# A nanobody against a VapC toxin, change by change

A lysine in a loop just beyond a helix was the landmark of this site, with aspartates from the nanobody gathered around it. The target was a bacterial VapC family toxin from a type II toxin-antitoxin system. All structures and binding outcomes here were computed, not measured.

Target sequence: MMIADTSALMAVLMDEPEGSSLHNAMVRDGTVLVSTGTAVELMIVALGKDDAVYQSAVQLLGKSFIRLTPLDETQMRAAVKAYQRFGKGRHPASLNFGDTFAYALATTRRLPLLFKGDDFVQTDIVPVV

Starting nanobody: QVQLVESGGGLVQAGDSLTLSCAASGRTYIIKQMGWFRQHPGKEREFVASISRKSGSTYYADSVKGRFTISRDDVKNMVYLQMNSLKPEDTAVYYCAADLVLLSLGLADDVDYWGQGTQVTVSS

Predicted starting complex, target first:
């Protein structure tokens, strides 16, 4: 089991060079948790692209290997703590609002995080790849 | 509103080659990947190969690697499966598939669009 960040999901949706390997990693594991906070961010970013990207985001979140995980009070508190520790303006990791949901879910569930780029490199997150 | 039509199936001998074609029509701009699945008698559909429309990246099931090649013609909205060194165990109905995200290894239930299928029979 793993957690997916918006950066990995967008790479899949936009068919970026990393997208197919990120998608295959998710399928091979068979269960990928996505915070509903991350899902909101994904859908809003997709809306900002065009209708085709939005429709692809809807289909991605409905795939059999995706488990939408509610952003509850426990996750909300963990996300705030993540920002206090690693947030923009507070730490070189510079986590933004959306990053906190993926971080919180990964750390509270003790699961590795699938992400693209350097968003989490300076944190204590365990990367899938 | 995507339609997929396969062609090129038939009866061949073991060791022969065959090319399958798939024509996409309708709202083809929403498709991210196209590919092929196959269904053996009494079995579920299994992944064969896929190709990304943007990057051209290709993916193959282990059972066909080195024998099958997937390719595309973006102008004609066509995808091809070149099948070489055919074996009796390749006998199946071959389905064209298209997806708005990515076709995944073995996940037929996640496929967005299917063709009607074309029979390939390989005799010994």
């Amino acid at each position: 089991m793993m957690i997916a960040d918006t950066s990995a999901l967008m790479a899949v949706l936009m068919d970026e060079p990393e997208g197919s390997s990120l998608h295959n990693a998710m399928v091979r594991d068979g269960t990928v948790l996505v915070s509903t906070g991350t899902a909101v961010e994904l859908m809003i970013v997709a809306l900002g692209k065009d209708d085709a990207v939005y429709q692809s985001a809807v289909q991605l979140l409905g795939k059999s290997f995706i488990r939408l995980t509610p952003l509850d009070e426990t996750q909300m508190r963990a996300a705030v703590k993540a920002y206090q520790r690693f947030g923009k303006g507070r730490h070189p990791a510079s986590l933004n609002f959306g990053d906190t949901f993926a971080y919180a879910l990964a750390t509270t569930r003790r699961l590795p995080l699938l992400f693209k780029g350097d968003d989490f490199v300076q944190t204590d997150i365990v990367p899938v790849v | 509103q995507v339609q997929l039509v396969e062609s090129g199936g038939g009866l061949v001998q073991a060791g022969d080659s065959l090319t399958l074609s798939c024509a996409a029509s309708g709202r083809t701009y929403i498709i991210k990947q196209m590919g092929w699945f196959r269904q053996h008698p009494g079995k579920e559909r299994e992944f064969v190969a896929s190709i990304s429309r943007k990057s051209g990246s290709t993916y193959y099931a282990d059972s066909v690697k080195g024998r099958f090649t997937i390719s595309r013609d973006d102008v004609k909205n066509m995808v091809y499966l070149q099948m070489n060194s055919l074996k009796p165990e390749d006998t199946a109905v071959y389905y064209c598939a298209a997806d708005l995200v990515l076709l995944s290894l073995g996940l037929a239930d996640d496929v967005d669009y299917w063709g009607q299928g074309t029979q390939v029979t390989v005799s010994s």

Numbering runs sequentially along each chain, without an antibody scheme. That lysine, target Lys63, met Asp99, Asp110 and Asp112 of the binder's third antigen-binding loop, CDR3, which also lay against helical surfaces around target His23 and Gln59. CDR1 reached target Asp51, and CDR2 reached target Asp15. Every change was made in the binder, starting from the best design at that point, called the reference.

## Leu100→Glu

The Leu100→Glu variant was predicted to lower affinity. In the reference, Leu100 rested against target Gln55 and Gln59 while its backbone hydrogen-bonded to Ser56. The variant could not be placed reliably, so the cause is an inference: glutamate may pay too much to shed water where leucine sat comfortably.

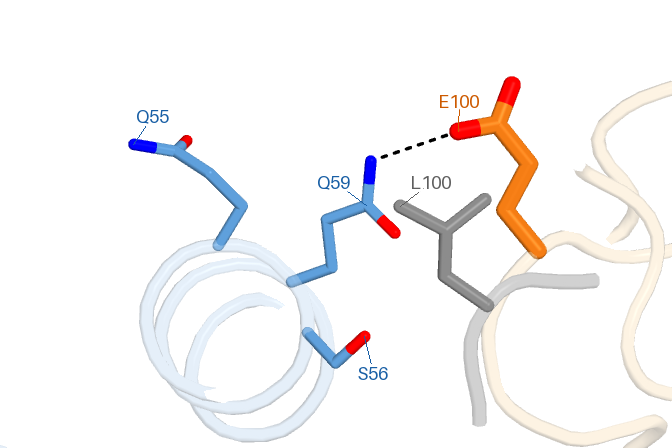
Leu100→Glu beside target Gln55, Ser56 and Gln59, with the old side chain gray, the new one orange and target residues blue. Throughout, dashed lines are the polar contacts of just the one model drawn; only those that persist from model to model count as bonds in the text.

## Ser52→Arg and Asp110→Asn

Together, Ser52→Arg and Asp110→Asn made the modelled binder far less sticky. Ser52 had hydrogen-bonded to target Asp15, while Asp110 had bonded to target Lys63 through its own backbone and to both the backbone and side chain of Ser64. No dependable complex emerged, and this pair alone could not separate the bulky new cation from the lost carboxylate.

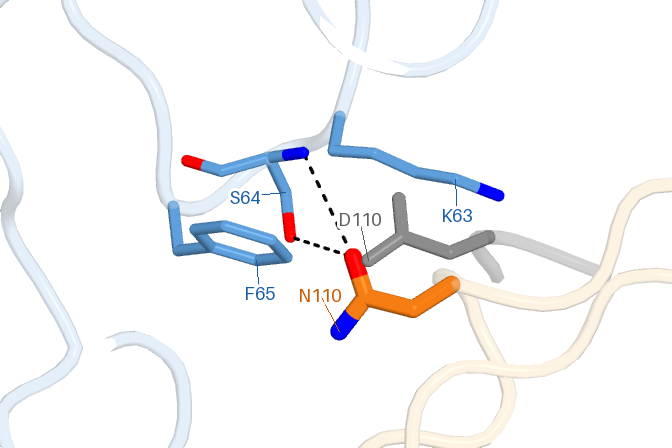
Asp110→Asn beside target Lys63, Ser64 and Phe65.

## Gln33→Glu, Leu105→Gly and Gly106→Ser

In predicted binding, the variant with Gln33→Glu, Leu105→Gly and Gly106→Ser was improved, and it became the reference. The contacts explained little. Position 33 had no consistent partner before or after. Leu105 had grazed target Val27 and Arg28, Gly105 grazed Asn24 and Val27, and Ser106 just reached His23. Moving the glycine may have let CDR3 bend more easily, but no single change could be credited.

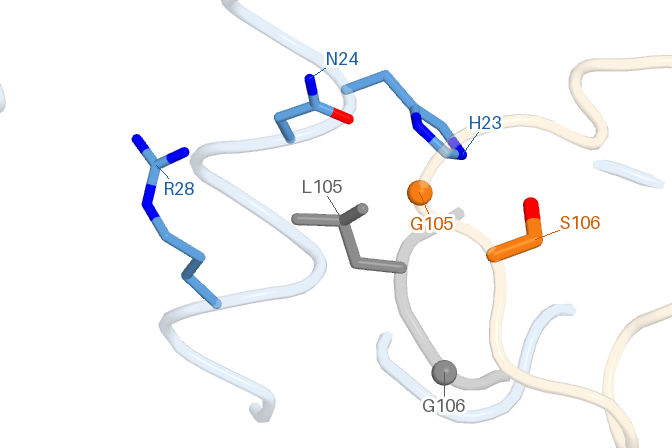
Leu105→Gly and Gly106→Ser near target His23, Asn24 and Arg28.

## Tyr29→Phe, Ser104→Val and Asp110→Gly

The combination of Tyr29→Phe, Ser104→Val and Asp110→Gly was predicted to lower affinity sharply. Tyr29 had touched and hydrogen-bonded to target Asp51, Ser104 had skimmed His23 and Asn24, and Asp110 had held Lys63 and Ser64. Each replacement removed a polar side-chain group, so lost hydrogen bonds were a plausible cause, although the variant's position on the target was too uncertain to check.

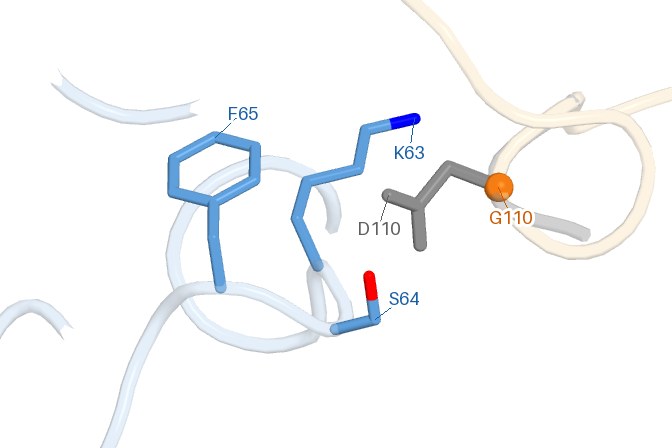
Asp110→Gly, laid onto the earlier design's pose, with target Lys63, Ser64 and Phe65.

## Val101→Leu, Leu102→Val and Ser104→Leu

Val101→Leu, Leu102→Val and Ser104→Leu left the binder much less sticky in the prediction. Val101 had nestled among target Gln59, Leu60 and Lys63, Leu102 had leaned on His23, and Ser104 had been peripheral. No convincing binding mode remained. All the new side chains were hydrophobic, which suggested that size and branching mattered here as well as greasiness.

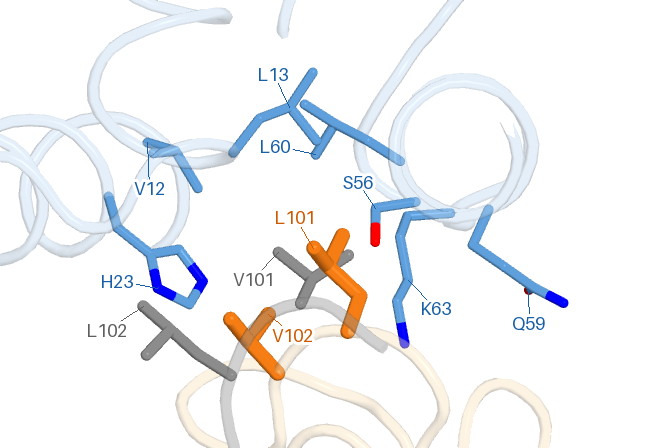
Val101→Leu and Leu102→Val with target residues including His23, Gln59, Leu60 and Lys63.

## Ser106→Gly and Val111→Ile

Computed binding of the Ser106→Gly and Val111→Ile variant was badly impaired, and its placement was uncertain. Ser106 had only brushed target His23, and Val111 had no lasting contact, so the interface did not account for the loss. An effect on the shape of CDR3 was possible.

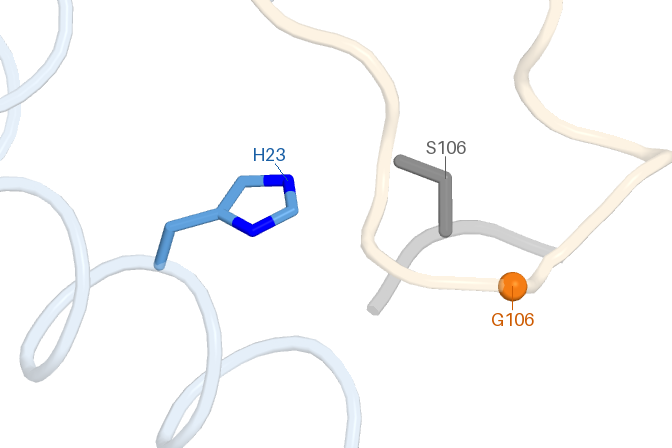
Ser106→Gly, laid onto the earlier design's pose, near target His23.

## Ile30→Val and Leu102→Thr

The variant carrying Ile30→Val and Leu102→Thr was predicted to enhance affinity, and both changes were carried forward. The smaller residues kept their partners, target Gln55 for position 30 and His23 for position 102. A polar threonine may have suited the histidine's surroundings better than leucine, though neither change was tested alone. The gain came despite binder Glu33 now lying near the like charge of target Asp15.

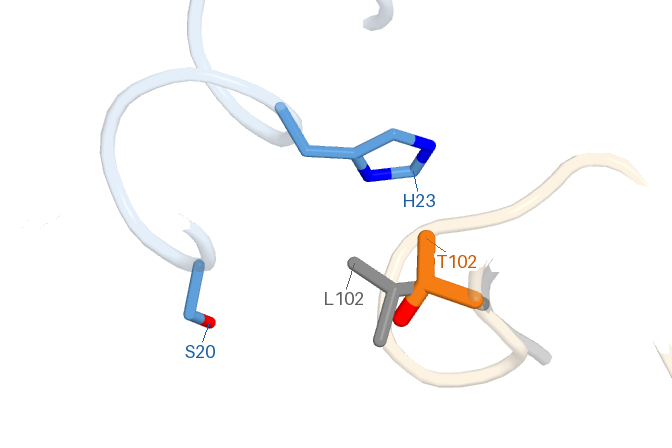
Leu102→Thr beside target Ser20 and His23.

## Gly105→Val

On its own, Gly105→Val made the modelled binder far less sticky. Glycine had lightly touched target His23, Asn24 and Val27. Valine pressed more fully against His23 and Val27, and binder Glu33 no longer sat near target Asp15. Both shifts looked helpful, so the contacts did not explain the result. The loop may need a backbone conformation that glycine adopts more readily than a β-branched residue.

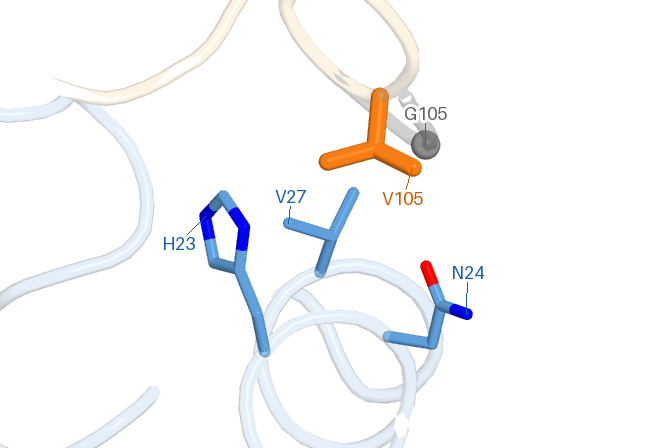
Gly105→Val beside target His23, Asn24 and Val27.

## Leu107→Ile and Asp110→Asn

With Leu107→Ile and Asp110→Asn, predicted binding was severely impaired. Leu107 had made a hydrophobic contact with target Val27, and Asp110 had engaged Lys63 and Ser64. One change moved a branch point toward the backbone and the other removed a charge beside the lysine. Either could have hurt, and there was no trustworthy structure to distinguish them.

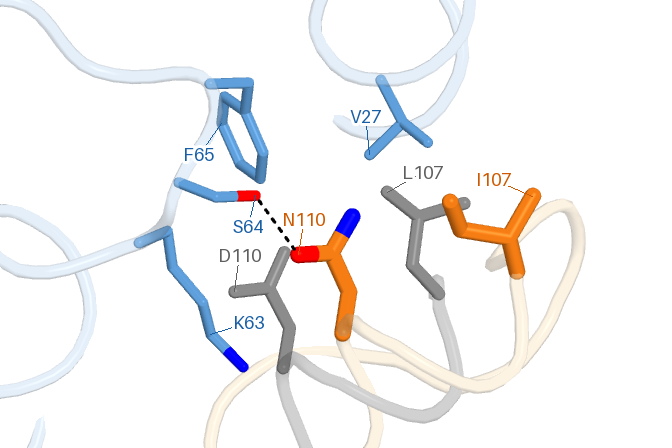
Leu107→Ile and Asp110→Asn with target Val27, Lys63, Ser64 and Phe65.

## Thr102→Lys

The Thr102→Lys variant was computed to raise affinity and became the reference. Threonine had contacted only target His23. Lysine kept that contact and also lay along Ser20, hydrogen-bonding to it, while binder Tyr59 gained its own hydrogen bond to the same serine. Lysine seemed to suit the spot by offering a long aliphatic stem for packing and a donor at its tip.

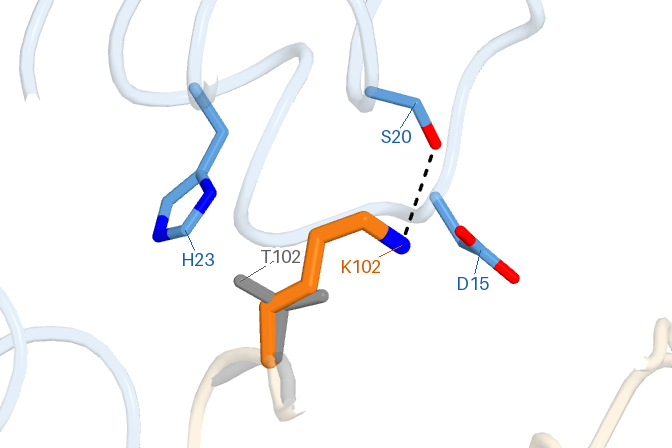
Thr102→Lys with target Asp15, Ser20 and His23.

## Gly105→Val and Ser106→Gly

Pairing Gly105→Val with Ser106→Gly was predicted to leave the binder much less sticky. Val105 settled against target Asn24 and Val27, while position 106 lost its faint touch on His23. Binder Arg27 gained a salt bridge to target Asp51 and Glu33 no longer crowded target Asp15, but Lys102 lost its hydrogen bond to target Ser20. Again, extra contact at position 105 apparently failed to repay the loss of glycine.

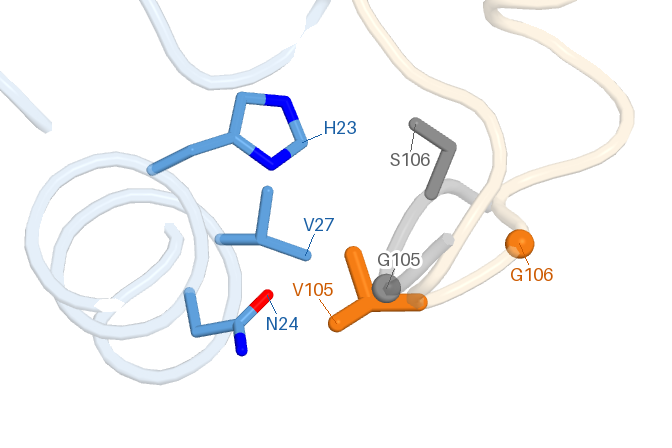
Gly105→Val and Ser106→Gly near target His23, Asn24 and Val27.

## Lys102→Leu, Gly105→Leu and Ser106→Gly

In modelled binding, the Lys102→Leu, Gly105→Leu and Ser106→Gly variant was greatly impaired. These changes restored the starting CDR3. Leu102 still met target His23 but could not hydrogen-bond to Ser20, Leu105 rested on Asn24, and Gly106 had no regular partner. Binder Ser52 and Leu107 lost their holds on target Asp15 and Val27, respectively. Gains elsewhere, including binder Arg27 pairing with target Asp51, evidently did not compensate.

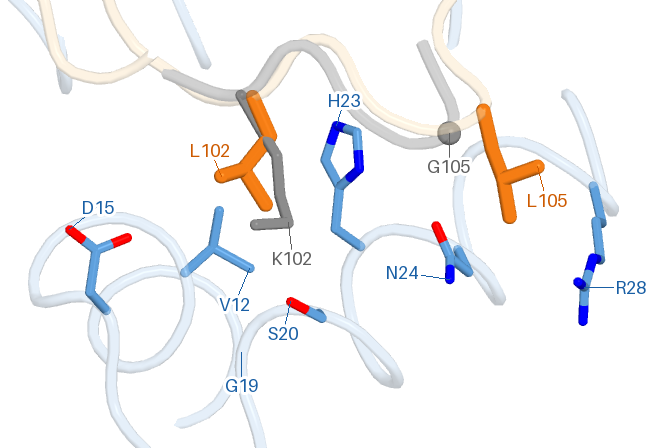
Lys102→Leu and Gly105→Leu with target residues including Ser20, His23, Asn24 and Arg28.

## Asp110→Asn

Asp110→Asn alone was predicted to lower affinity steeply. Asparagine preserved the hydrogen bonds to target Lys63 and Ser64, and its packing shifted only from Lys63 and Ser64 to Lys63 and Phe65. With so much retained, the likeliest cause was the missing negative charge next to the lysine. That reading also fitted the earlier variants with asparagine or glycine here, all of which fared far worse than their references.

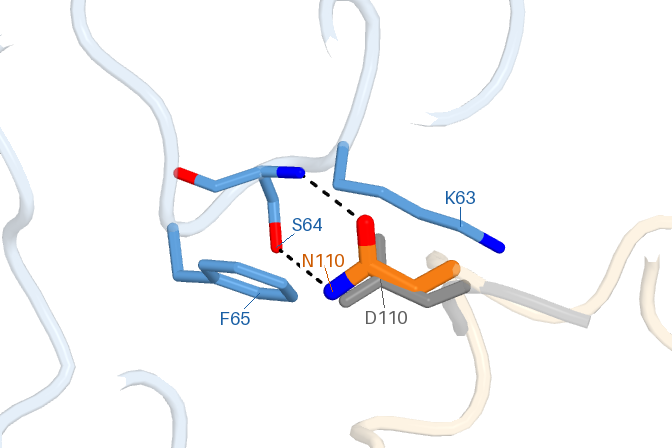
Asp110→Asn with target Lys63, Ser64 and Phe65.

## Ser52→Arg

Ser52→Arg left the modelled binder about as sticky as before, and the reference kept serine. The hydrogen bond to target Asp15 became a salt bridge, and binder Glu33 was no longer close to that aspartate, but binder Tyr59 lost its bond to target Ser20. These effects may have cancelled. The result also pointed to Asp110→Asn as the probable liability in their earlier pairing, albeit on a different reference.

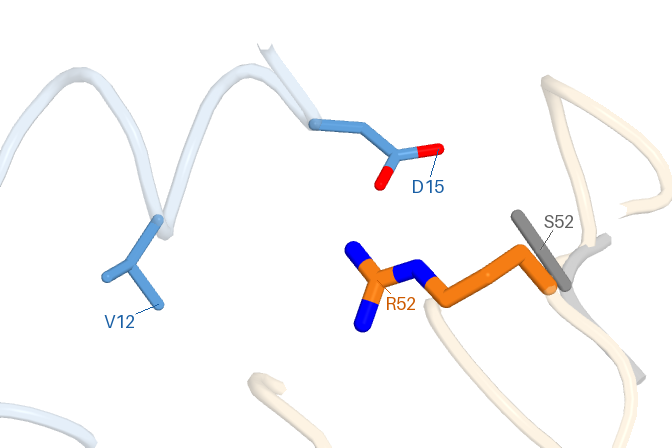
Ser52→Arg beside target Val12 and Asp15.

## Tyr59→Val and Gly105→Glu

Predicted binding was impaired in the Tyr59→Val and Gly105→Glu variant. Valine gave up the tyrosine's hydrogen bond to target Ser20, while Glu105 formed a salt bridge with target Arg28. Binder Val101 gained contact with target Ser56, but Ser52 lost its bond to target Asp15 and Leu107 came off target Val27. The new ion pair seemed insufficient to cover these losses, though neither change was isolated.

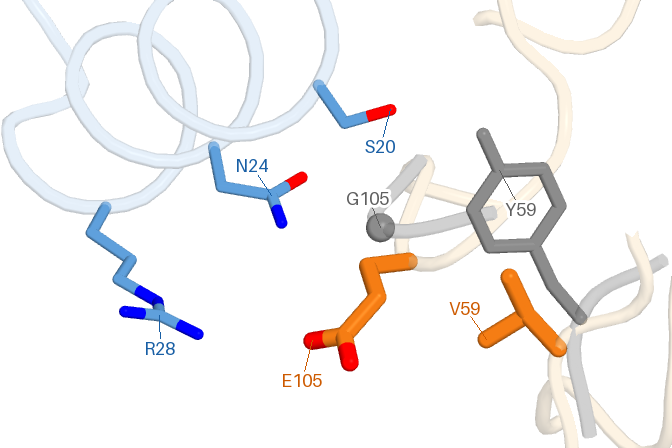
Tyr59→Val and Gly105→Glu with target Ser20, Asn24 and Arg28.

## Leu100→Thr and Val101→Ser

The Leu100→Thr and Val101→Ser variant was computed to have much lower affinity. Thr100 kept the backbone hydrogen bond to target Ser56 but no longer covered Gln55 and Gln59, and Ser101 met Gln59 and Leu60 but not Lys63. The nanobody shifted, gaining contacts at target Asp15, Ser20 and His23 while its Tyr29 and Val30 let go of target Asp51 and Gln55. The hydrophobic pair had probably helped to seat the whole binder.

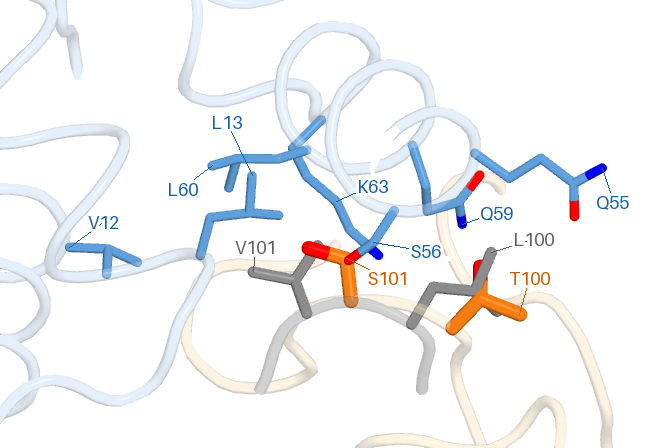
Leu100→Thr and Val101→Ser with target residues including Gln55, Ser56, Gln59, Leu60 and Lys63.

## Lys102→Val

Lys102→Val rendered the binder far less sticky in the prediction. Valine retained target His23 but lacked the reach and the donor to engage Ser20, and binder Tyr59 lost its bond to that serine too. Binder Tyr29 and Val30 also ceased to lie against target Asp51 and Gln55. This supported the idea that length and a polar tip mattered at position 102.

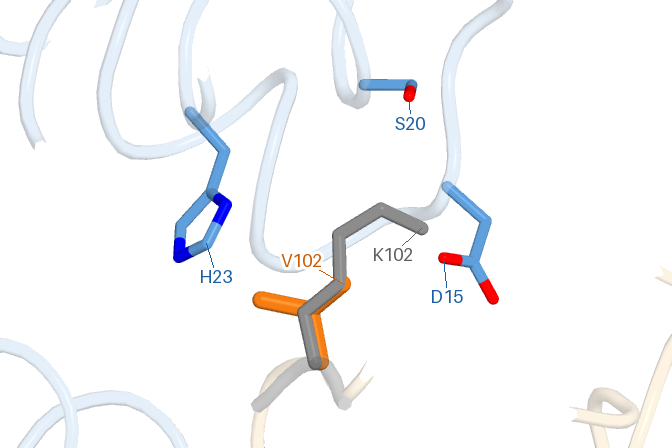
Lys102→Val with target Asp15, Ser20 and His23.

## The resulting design

The best design overall was the reference established by Thr102→Lys, and its predicted binding was far better than that of the starting nanobody. Relative to the start, it carried Ile30→Val, Gln33→Glu, Leu102→Lys, Leu105→Gly and Gly106→Ser, and its interface was modelled with confidence.

Final sequence: QVQLVESGGGLVQAGDSLTLSCAASGRTYVIKEMGWFRQHPGKEREFVASISRKSGSTYYADSVKGRFTISRDDVKNMVYLQMNSLKPEDTAVYYCAADLVKLSGSLADDVDYWGQGTQVTVSS

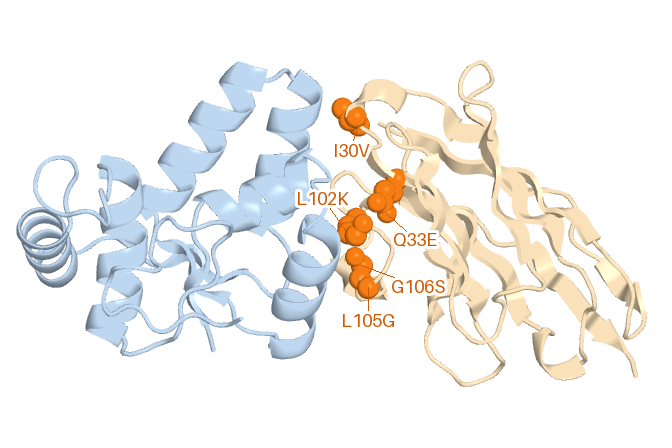
The whole final complex, with the target pale blue, the binder pale orange and side chains that differ from the start as orange spheres.

## What this target wants from a binder

The predictions favored negative charge around target Lys63. Binder Asp110 was the clearest case, while Asp99 and Asp112 supplied salt bridges but were never varied. Against the helix bearing target Gln59 and Leu60, they favored the hydrophobic pair Leu100 and Val101. Near target Ser20 and His23, they favored a long hydrogen-bond donor, lysine, at binder position 102, along with glycine at 105.

Binder Tyr29, Val30, Tyr59, Ser106 and Leu107 belonged to the preferred design, but were changed only alongside other residues. Binder Lys32, bonded to the backbone of target Val12 and Leu13, and Ser55, bonded to target Asp15, went untested. Binder position 52 accepted either serine or arginine opposite that aspartate.

The predictions argued against neutralizing binder Asp110, making positions 100 and 101 both small and polar, replacing Lys102 with a shorter hydrophobic residue, or adding bulk at position 105, even when that bulk brought new contacts.